Substitutions in a minibinder against a Cytophagales response regulator receiver protein

The binder covered a patch on a response regulator receiver protein from Cytophagales, made of a short strand, the C-terminal helix and nearby loops. Leucines made part of it greasy, with charged and polar groups around them. Every structure and binding outcome here was computed, not measured.

Target: MKTQLQSVLYPIIFIADDQLDDQYLYRQAFGEACPTAVLYFFTQKAQLLDALRGGVYPEPSLLIMDWHMALRKGYAALTILAQTPVWQTIPVVIMATKQRPVDETKCQQLGYELVLSKETQYDRLVKQLSGLMHALV

Starting binder, 66 residues: SPLTFDERWYVFLVNDLFSLKQEKKDIERHMNKTGDRSPETLKKFYDVQDWIAANALEIFNAAKKI

The two are predicted to dock like this:
Amino acid sequence: MKTQLQSVLYPIIFIADDQLDDQYLYRQAFGEACPTAVLYFFTQKAQLLDALRGGVYPEPSLLIMDWHMALRKGYAALTILAQTPVWQTIPVVIMATKQRPVDETKCQQLGYELVLSKETQYDRLVKQLSGLMHALV
Amino acid sequence: SPLTFDERWYVFLVNDLFSLKQEKKDIERHMNKTGDRSPETLKKFYDVQDWIAANALEIFNAAKKI
């Protein structure tokens, strides 16, 4: 009960994206979409894997994964998440662009079916993040 | 809440699609009424069309999970 109430009021969001411009936009957009969200940014696979394996970071309510980082740096993390029972109930959103489209077959095989367009316009990003936050509650 | 994360996300997408279709109609009405063909208005119109297409695909994929 206490853990679920905390996650509703102060959702913990893991964001795996190594572009500084994206991190700035996420901070601004979450400030509008969910000001109480607590954000953790991961720019390297090893850092994300350490956080997922545990103990030091709080349990996330949502993981947002940039596809380019997932493909080049984070694919092993997606496999580990799929095989780790404690984390299997956490929503994972994969953000993709037209220039670097996701391998949907690979994602489906791992059980990750929530692939979204990475929004480049701020108002659309705010709306997208607001929708995700409402879906958590 | 009696709904799952996937069900609530699906509802959000459906509502967003409805809003996007209304926005497209509003832009069309504006262009027809005023003759506006500015690069800014055309870009907005085509961006909304792209968002509608992306949202429709996301709805199709989200429906598989519920």
């Amino acid at each position: 009960m206490k853990t679920q109430l905390q996650s509703v009021l102060y959702p913990i969001i893991f964001i795996a994206d190594d572009q500084l411009d994206d991190q700035y936009l996420y901070r601004q957009a979450f400030g509008e979409a969910c000001p109480t969200a607590v954000l953790y940014f991961f720019t390297q696979k090893a850092q994300l894997l350490d956080a997922l394996r545990g103990g030091v970071y709080p349990e996330p309510s949502l993981l947002i994964m940039d596809w380019h980082m997932a493909l080049r740096k984070g694919y092993a993390a997606l496999t580990i998440l799929a095989q780790t029972p404690v984390w299997q109930t956490i929503p994972v959103v994969i953000m993709a662009t037209k220039q670097r489209p996701v391998d949907e077959t690979k994602c489906q095989q791992l059980g990750y079916e929530l692939v979204l367009s990475k929004e480049t316009q701020y108002d659309r990003l705010v709306k997208q993040l607001s929708g995700l936050m409402h879906a958590l509650v | 809440s009696p709904l799952t994360f996937d069900e609530r996300w699906y509802v959000f997408l459906v509502n967003d699609l409805f809003s996007l279709k209304q926005e497209k109609k509003d832009i069309e009405r504006h262009m027809n009424k005023t003759g506006d063909r500015s690069p800014e208005t055309l870009k907005k119109f085509y961006d909304v069309q792209d968002w509608i297409a992306a949202n429709a695909l996301e709805i199709f994929n989200a429906a598989k999970k519920i």

1. Trp51Arg, Glu58Gln and Lys65Phe altered the binder's second helix. Trp51 had rested on target Gln121 and Arg124, Glu58 on Leu116 and the Ser117 backbone, and Lys65 on Glu113. When these entered the starting design, predicted binding declined sharply. No reliable pose emerged; Arg51 may have repelled target Arg124.

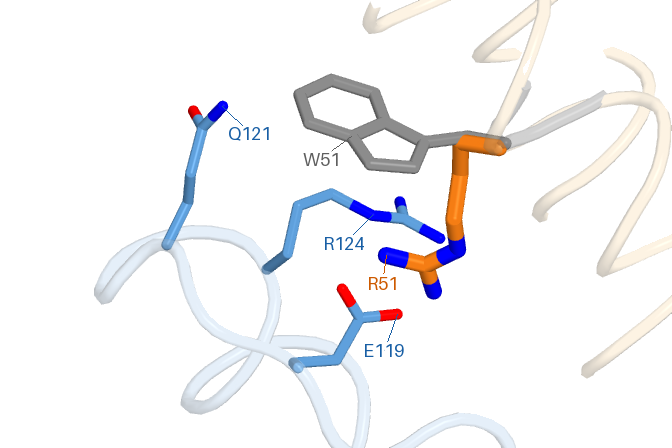
Trp51Arg with target Glu119, Gln121 and Arg124 (old side chain gray, new orange, target blue). Dashes in these pictures mark polar contacts in a single prediction; the description keeps to bonds found in a majority of the models.

2. Phe5Arg and Arg8Phe altered the first helix. Phe5 had packed against target Pro91, Leu114, Ala135 and Leu136, while Arg8 hydrogen-bonded to the backbone of Ala135 and Val137. What the swap did, basically, was greatly reduce predicted binding. Placement became uncertain, plausibly because a charge faced a greasy patch and phenylalanine could not supply those hydrogen bonds.

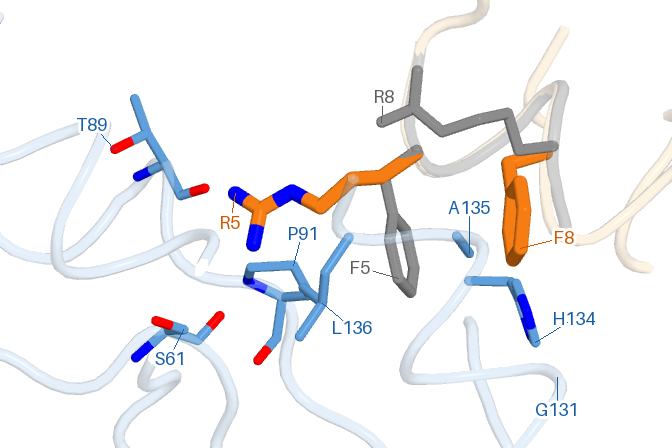
Phe5Arg and Arg8Phe with target Pro91, Ala135 and Leu136.

3. Phe12Ala, Asp16Arg and Leu57Met came next. Phe12 had covered target Lys127 and Gly131, Asp16 had salt-bridged to Arg124 and Lys127, and Leu57 lacked a steady partner. With these, the modelled binder held the target far less firmly. It found no convincing pose, probably because packing was lost and Arg16 faced positive charges.

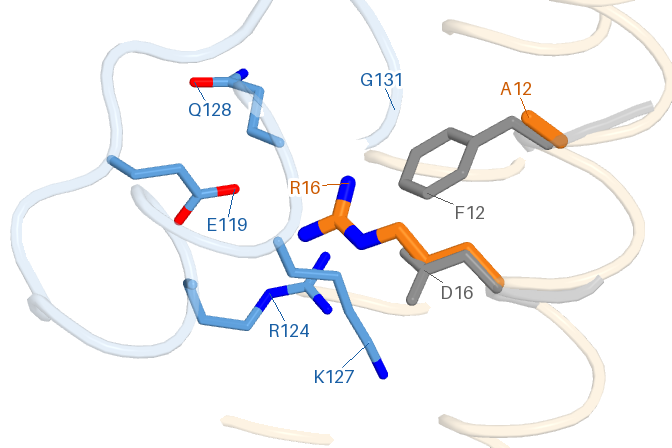
Phe12Ala and Asp16Arg with target Arg124, Lys127 and Gly131.

4. Trp51Tyr and Glu58Asp shrank the residues meeting target Gln121 and Arg124, and Leu116 and Ser117, respectively. When they were introduced, predicted binding improved, making this the best design so far. Tyr51 kept both partners. Asp58 kept the backbone hydrogen bond and added one to Ser117 itself, while binder Lys64 gained a salt bridge to target Glu104. The shorter acid may have fitted the strand better, though either substitution could have contributed.

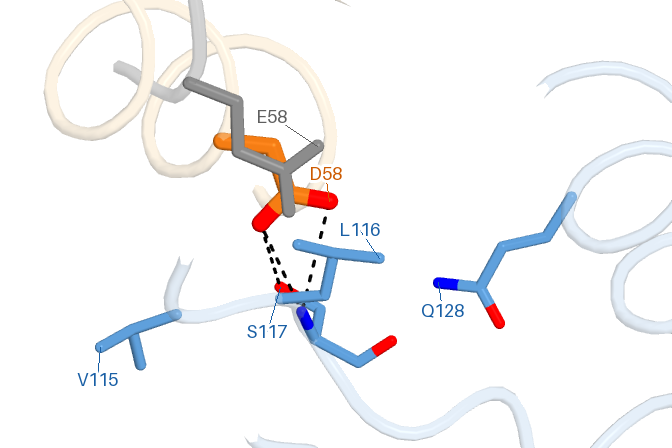
Glu58Asp with target Leu116 and Ser117.

5. Arg8Ile and Phe12Gln replaced the arginine bonded to the target's C-terminal backbone and the ring over target Lys127 and Gly131. Their effect was to cut predicted binding steeply. The pose was unresolved. Isoleucine had no side-chain donor, and glutamine probably covered the exposed glycine site poorly.

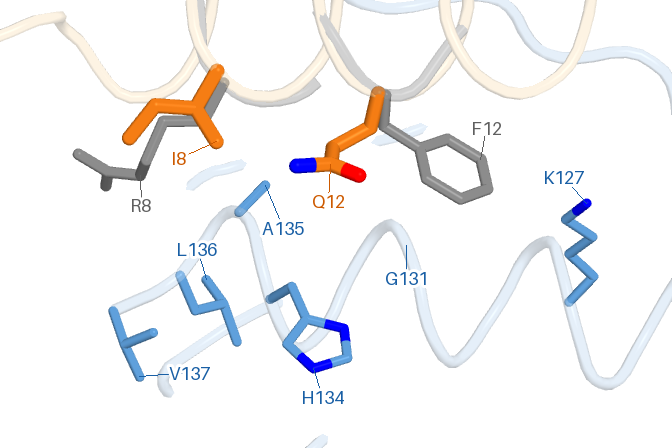
Arg8Ile and Phe12Gln with target Lys127, Gly131, Ala135 and Val137.

6. This mutant combined Trp9Phe, Tyr51Asp and Lys64His. Trp9 had spanned target Leu114, Leu116, Gly131 and Leu132, Tyr51 had lain on Gln121 and Arg124, and Lys64 had paired with Glu104. With these substitutions, the predicted hold was much weaker. No dependable complex formed, perhaps because both aromatic contacts shrank and mostly neutral histidine made a poor salt-bridge partner.

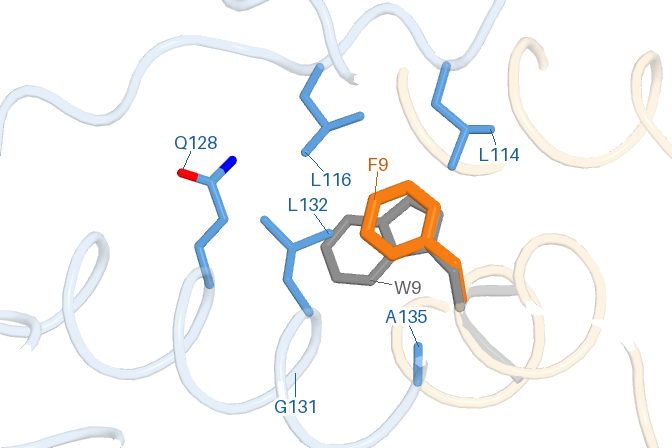
Trp9Phe with target Leu114, Leu116, Gly131 and Leu132.

7. Leu20Arg and Asp58Asn changed the leucine against target Arg124 and the acid bonded to target Ser117. When both were introduced, predicted binding fell a long way. The binder had no clear position. Arg20 may have repelled Arg124, and Asn58 traded an acceptor oxygen for a donor.

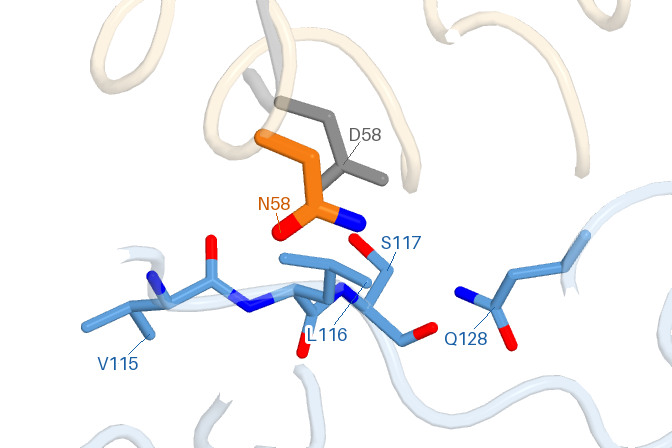
Asp58Asn with target Leu116 and Ser117.

8. Phe5Leu, Phe12Tyr and Asp58Asn replaced the residues at the target's Pro91 patch, Gly131 and Ser117, respectively. What they did was greatly weaken modelled binding. The pose shifted: Leu5 only grazed target Leu136, Tyr12 moved onto Leu116, Gly131, Leu132 and Ala135, and Asn58 bonded to the Val115 backbone. Binder Asp16 lost target Lys127, and binder Trp9 lost target Gly131. The new contacts apparently could not compensate.

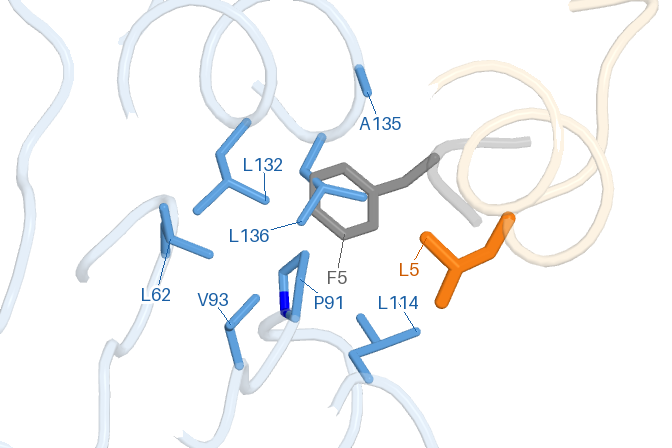
Phe5Leu with target Pro91, Leu114 and Leu136.

9. Ala54Met, Phe60Glu and Lys65Arg followed. Ala54 had only brushed target Ser117, Phe60 had no steady contact, and Lys65 had leaned on Glu113 and Leu114. With these, the binder was predicted to hold more firmly, and it became the best design so far. Met54 packed on target Ser117, Arg65 kept Leu114 and hydrogen-bonded to the Tyr112 backbone, and Glu60 stayed clear. Longer reach at 54 and 65 plausibly helped, though neither was tested alone.

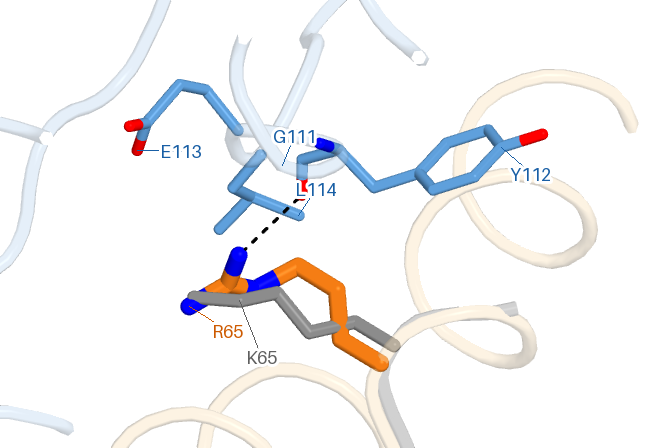
Lys65Arg with target Tyr112, Glu113 and Leu114.

10. Asp6Gln and Leu57Met, at residues that had skimmed target Leu114 and Ser117, accompanied Asp58Gly, at the acid bonded to Ser117. When they went in, computed binding dropped heavily. Gln6 reached target Glu113, but Met57 and Gly58 had no steady partners. The binder also lost its Met54 packing, Lys64 salt bridge and Arg65 hydrogen bond, suggesting that Asp58 had helped seat the whole helix.

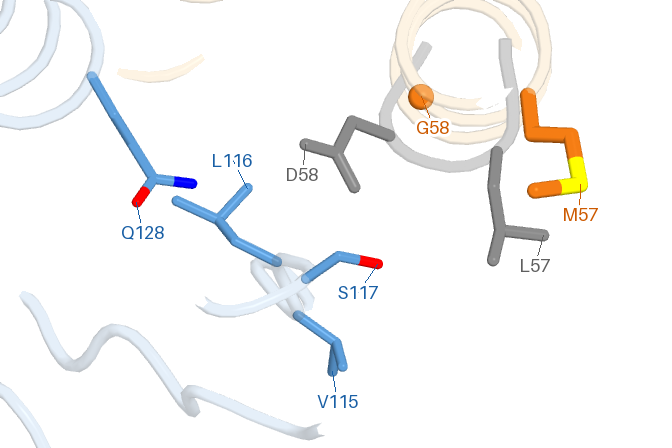
Asp58Gly and Leu57Met with target Leu116 and Ser117.

11. Arg8Asn, Asp58Glu and Arg65Glu changed residues bonded to the target backbone at Ala135 and Val137, Ser117, and Tyr112, respectively. What this did was reduce predicted binding drastically, leaving no trustworthy pose. Glu58 had been tolerated in the starting design, so losing both arginines seemed the likelier cause.

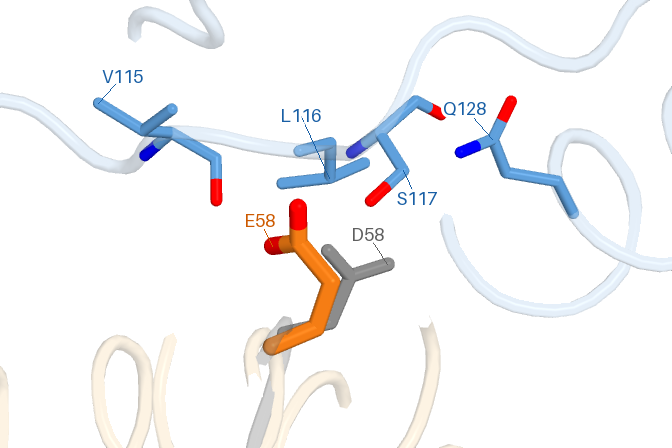
Asp58Glu with target Val115, Leu116 and Ser117.

12. Phe5Tyr, Leu20Gly and Tyr51Phe altered the ring on the target's Pro91 patch and two residues against target Arg124. With them, the modelled grip was far looser and the placement doubtful. A hydroxyl may have suited the greasy patch poorly, and glycine both removed packing and tends to destabilize helices.

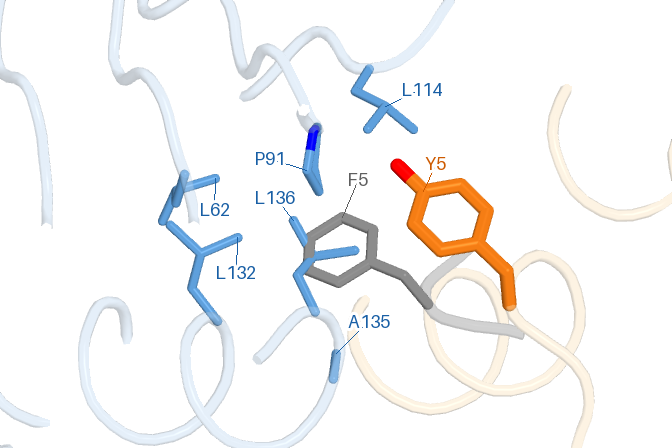
Phe5Tyr with target Pro91, Leu114 and Leu136.

13. Trp9Glu, Phe12Trp and Asp16Tyr replaced the residues on the target's central leucines, Gly131, and the Arg124 and Lys127 pair, respectively. When these were introduced, predicted binding declined severely. No credible pose remained, probably because an acid faced leucines while the basic pair lost its counter-charge.

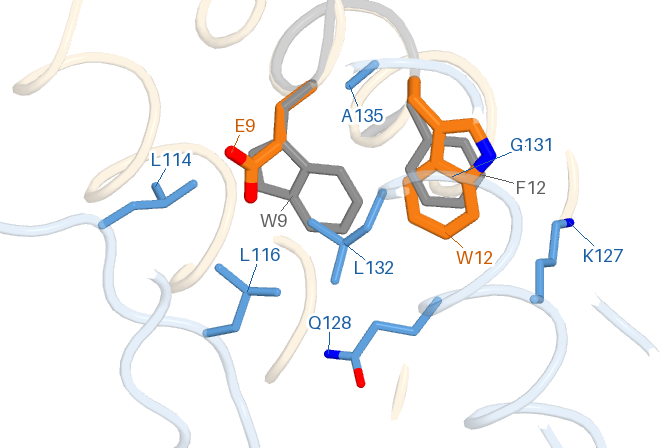
Trp9Glu and Phe12Trp with target Leu114, Leu116, Lys127 and Gly131.

14. Phe12Ala, Tyr51Glu and Asp58Glu changed contacts with target Lys127 and Gly131, Gln121 and Arg124, and Leu116 and Ser117, respectively. What they did was lower predicted binding greatly. The binder landed elsewhere, with Ala12 on target Ala76 and Thr79, Glu51 just reaching Arg72 and Lys73, and Glu58 grazing Lys45. Losing two rings likely left too little to hold the original site.

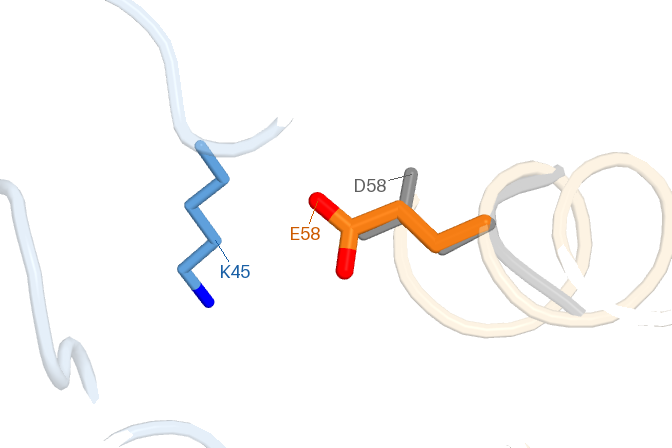
Asp58Glu with target Lys45.

15. Trp9Leu, Asp16Arg and Asp58Met altered the residues on the target's leucines, basic pair and Ser117, respectively. With these, the binder held far less firmly in the prediction and had no well-defined pose. Leucine offered less surface, arginine reversed a complementary charge, and methionine lacked aspartate's oxygens; any of these could have mattered.

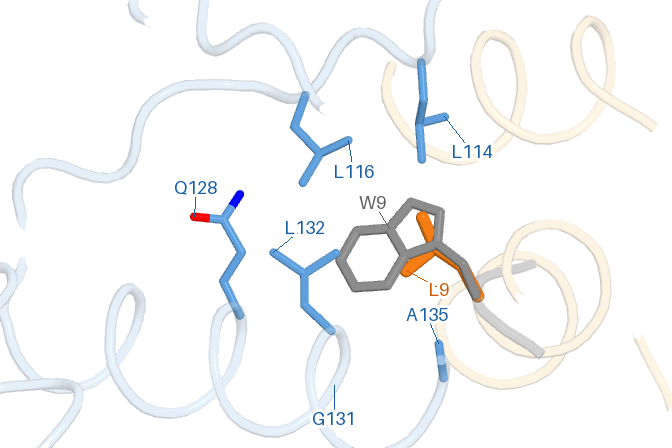
Trp9Leu with target Leu114, Leu116 and Leu132.

16. Asn61Ser and Arg65Gly replaced an asparagine lightly touching target Val115 and the arginine on target Tyr112 and Leu114. When both were introduced, predicted binding declined. Ser61 bonded to the target backbone at Glu113 and Val115, but Gly65 scarcely reached Glu113, and binder Asp6 sat near that same acid. Lost arginine contacts and charge repulsion may have outweighed the new bonds.

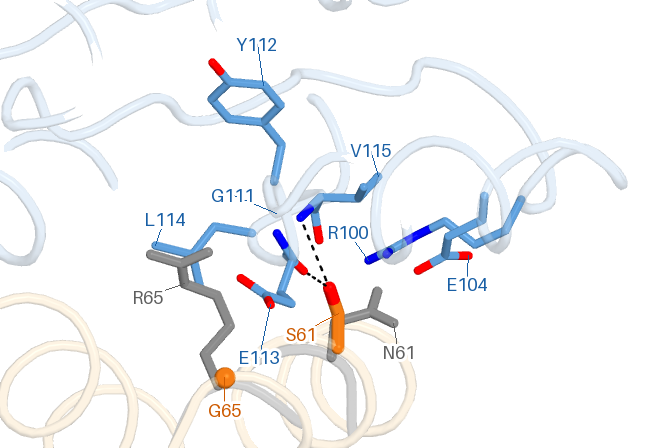
Arg65Gly and Asn61Ser with target Tyr112, Glu113, Leu114 and Val115.

Mutant 9 was the best overall, carrying Trp51Tyr, Ala54Met, Glu58Asp, Phe60Glu and Lys65Arg. Its predicted binding was far better than the starting design's, with a confidently modelled interface.

Final binder: SPLTFDERWYVFLVNDLFSLKQEKKDIERHMNKTGDRSPETLKKFYDVQDYIAMNALDIENAAKRI

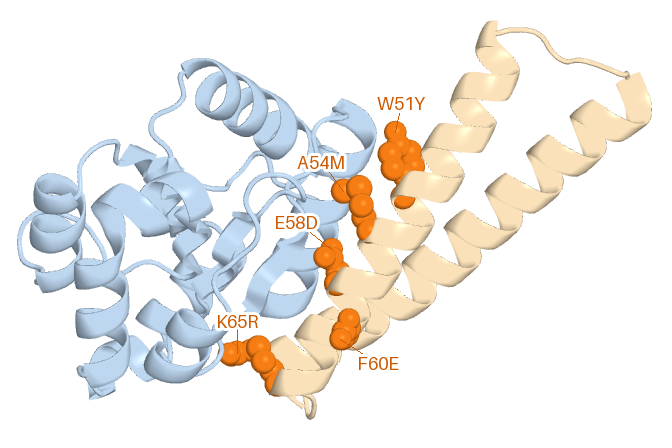
The final complex, target pale blue and binder pale orange, with side chains that differ from the start as orange spheres.

Since substitutions always came in groups, the lessons for individual positions were inferences. On the first helix, the predictions favored Phe5, Trp9 and Phe12 covering the target's hydrophobic patch and Gly131, Arg8 donating hydrogen bonds to its C-terminal backbone, Asp16 opposite its Arg124 and Lys127, and Leu20 packed on Arg124.

On the second helix, they favored an aromatic at 51 against target Gln121 and Arg124, methionine at 54 and a short acid at 58 against Ser117, lysine at 64 for Glu104, and arginine at 65 for the Tyr112 backbone. They argued against shrinking the first helix's rings, putting charges on the greasy patch, facing target Arg124 with positive side chains, and replacing contact residues with glycine.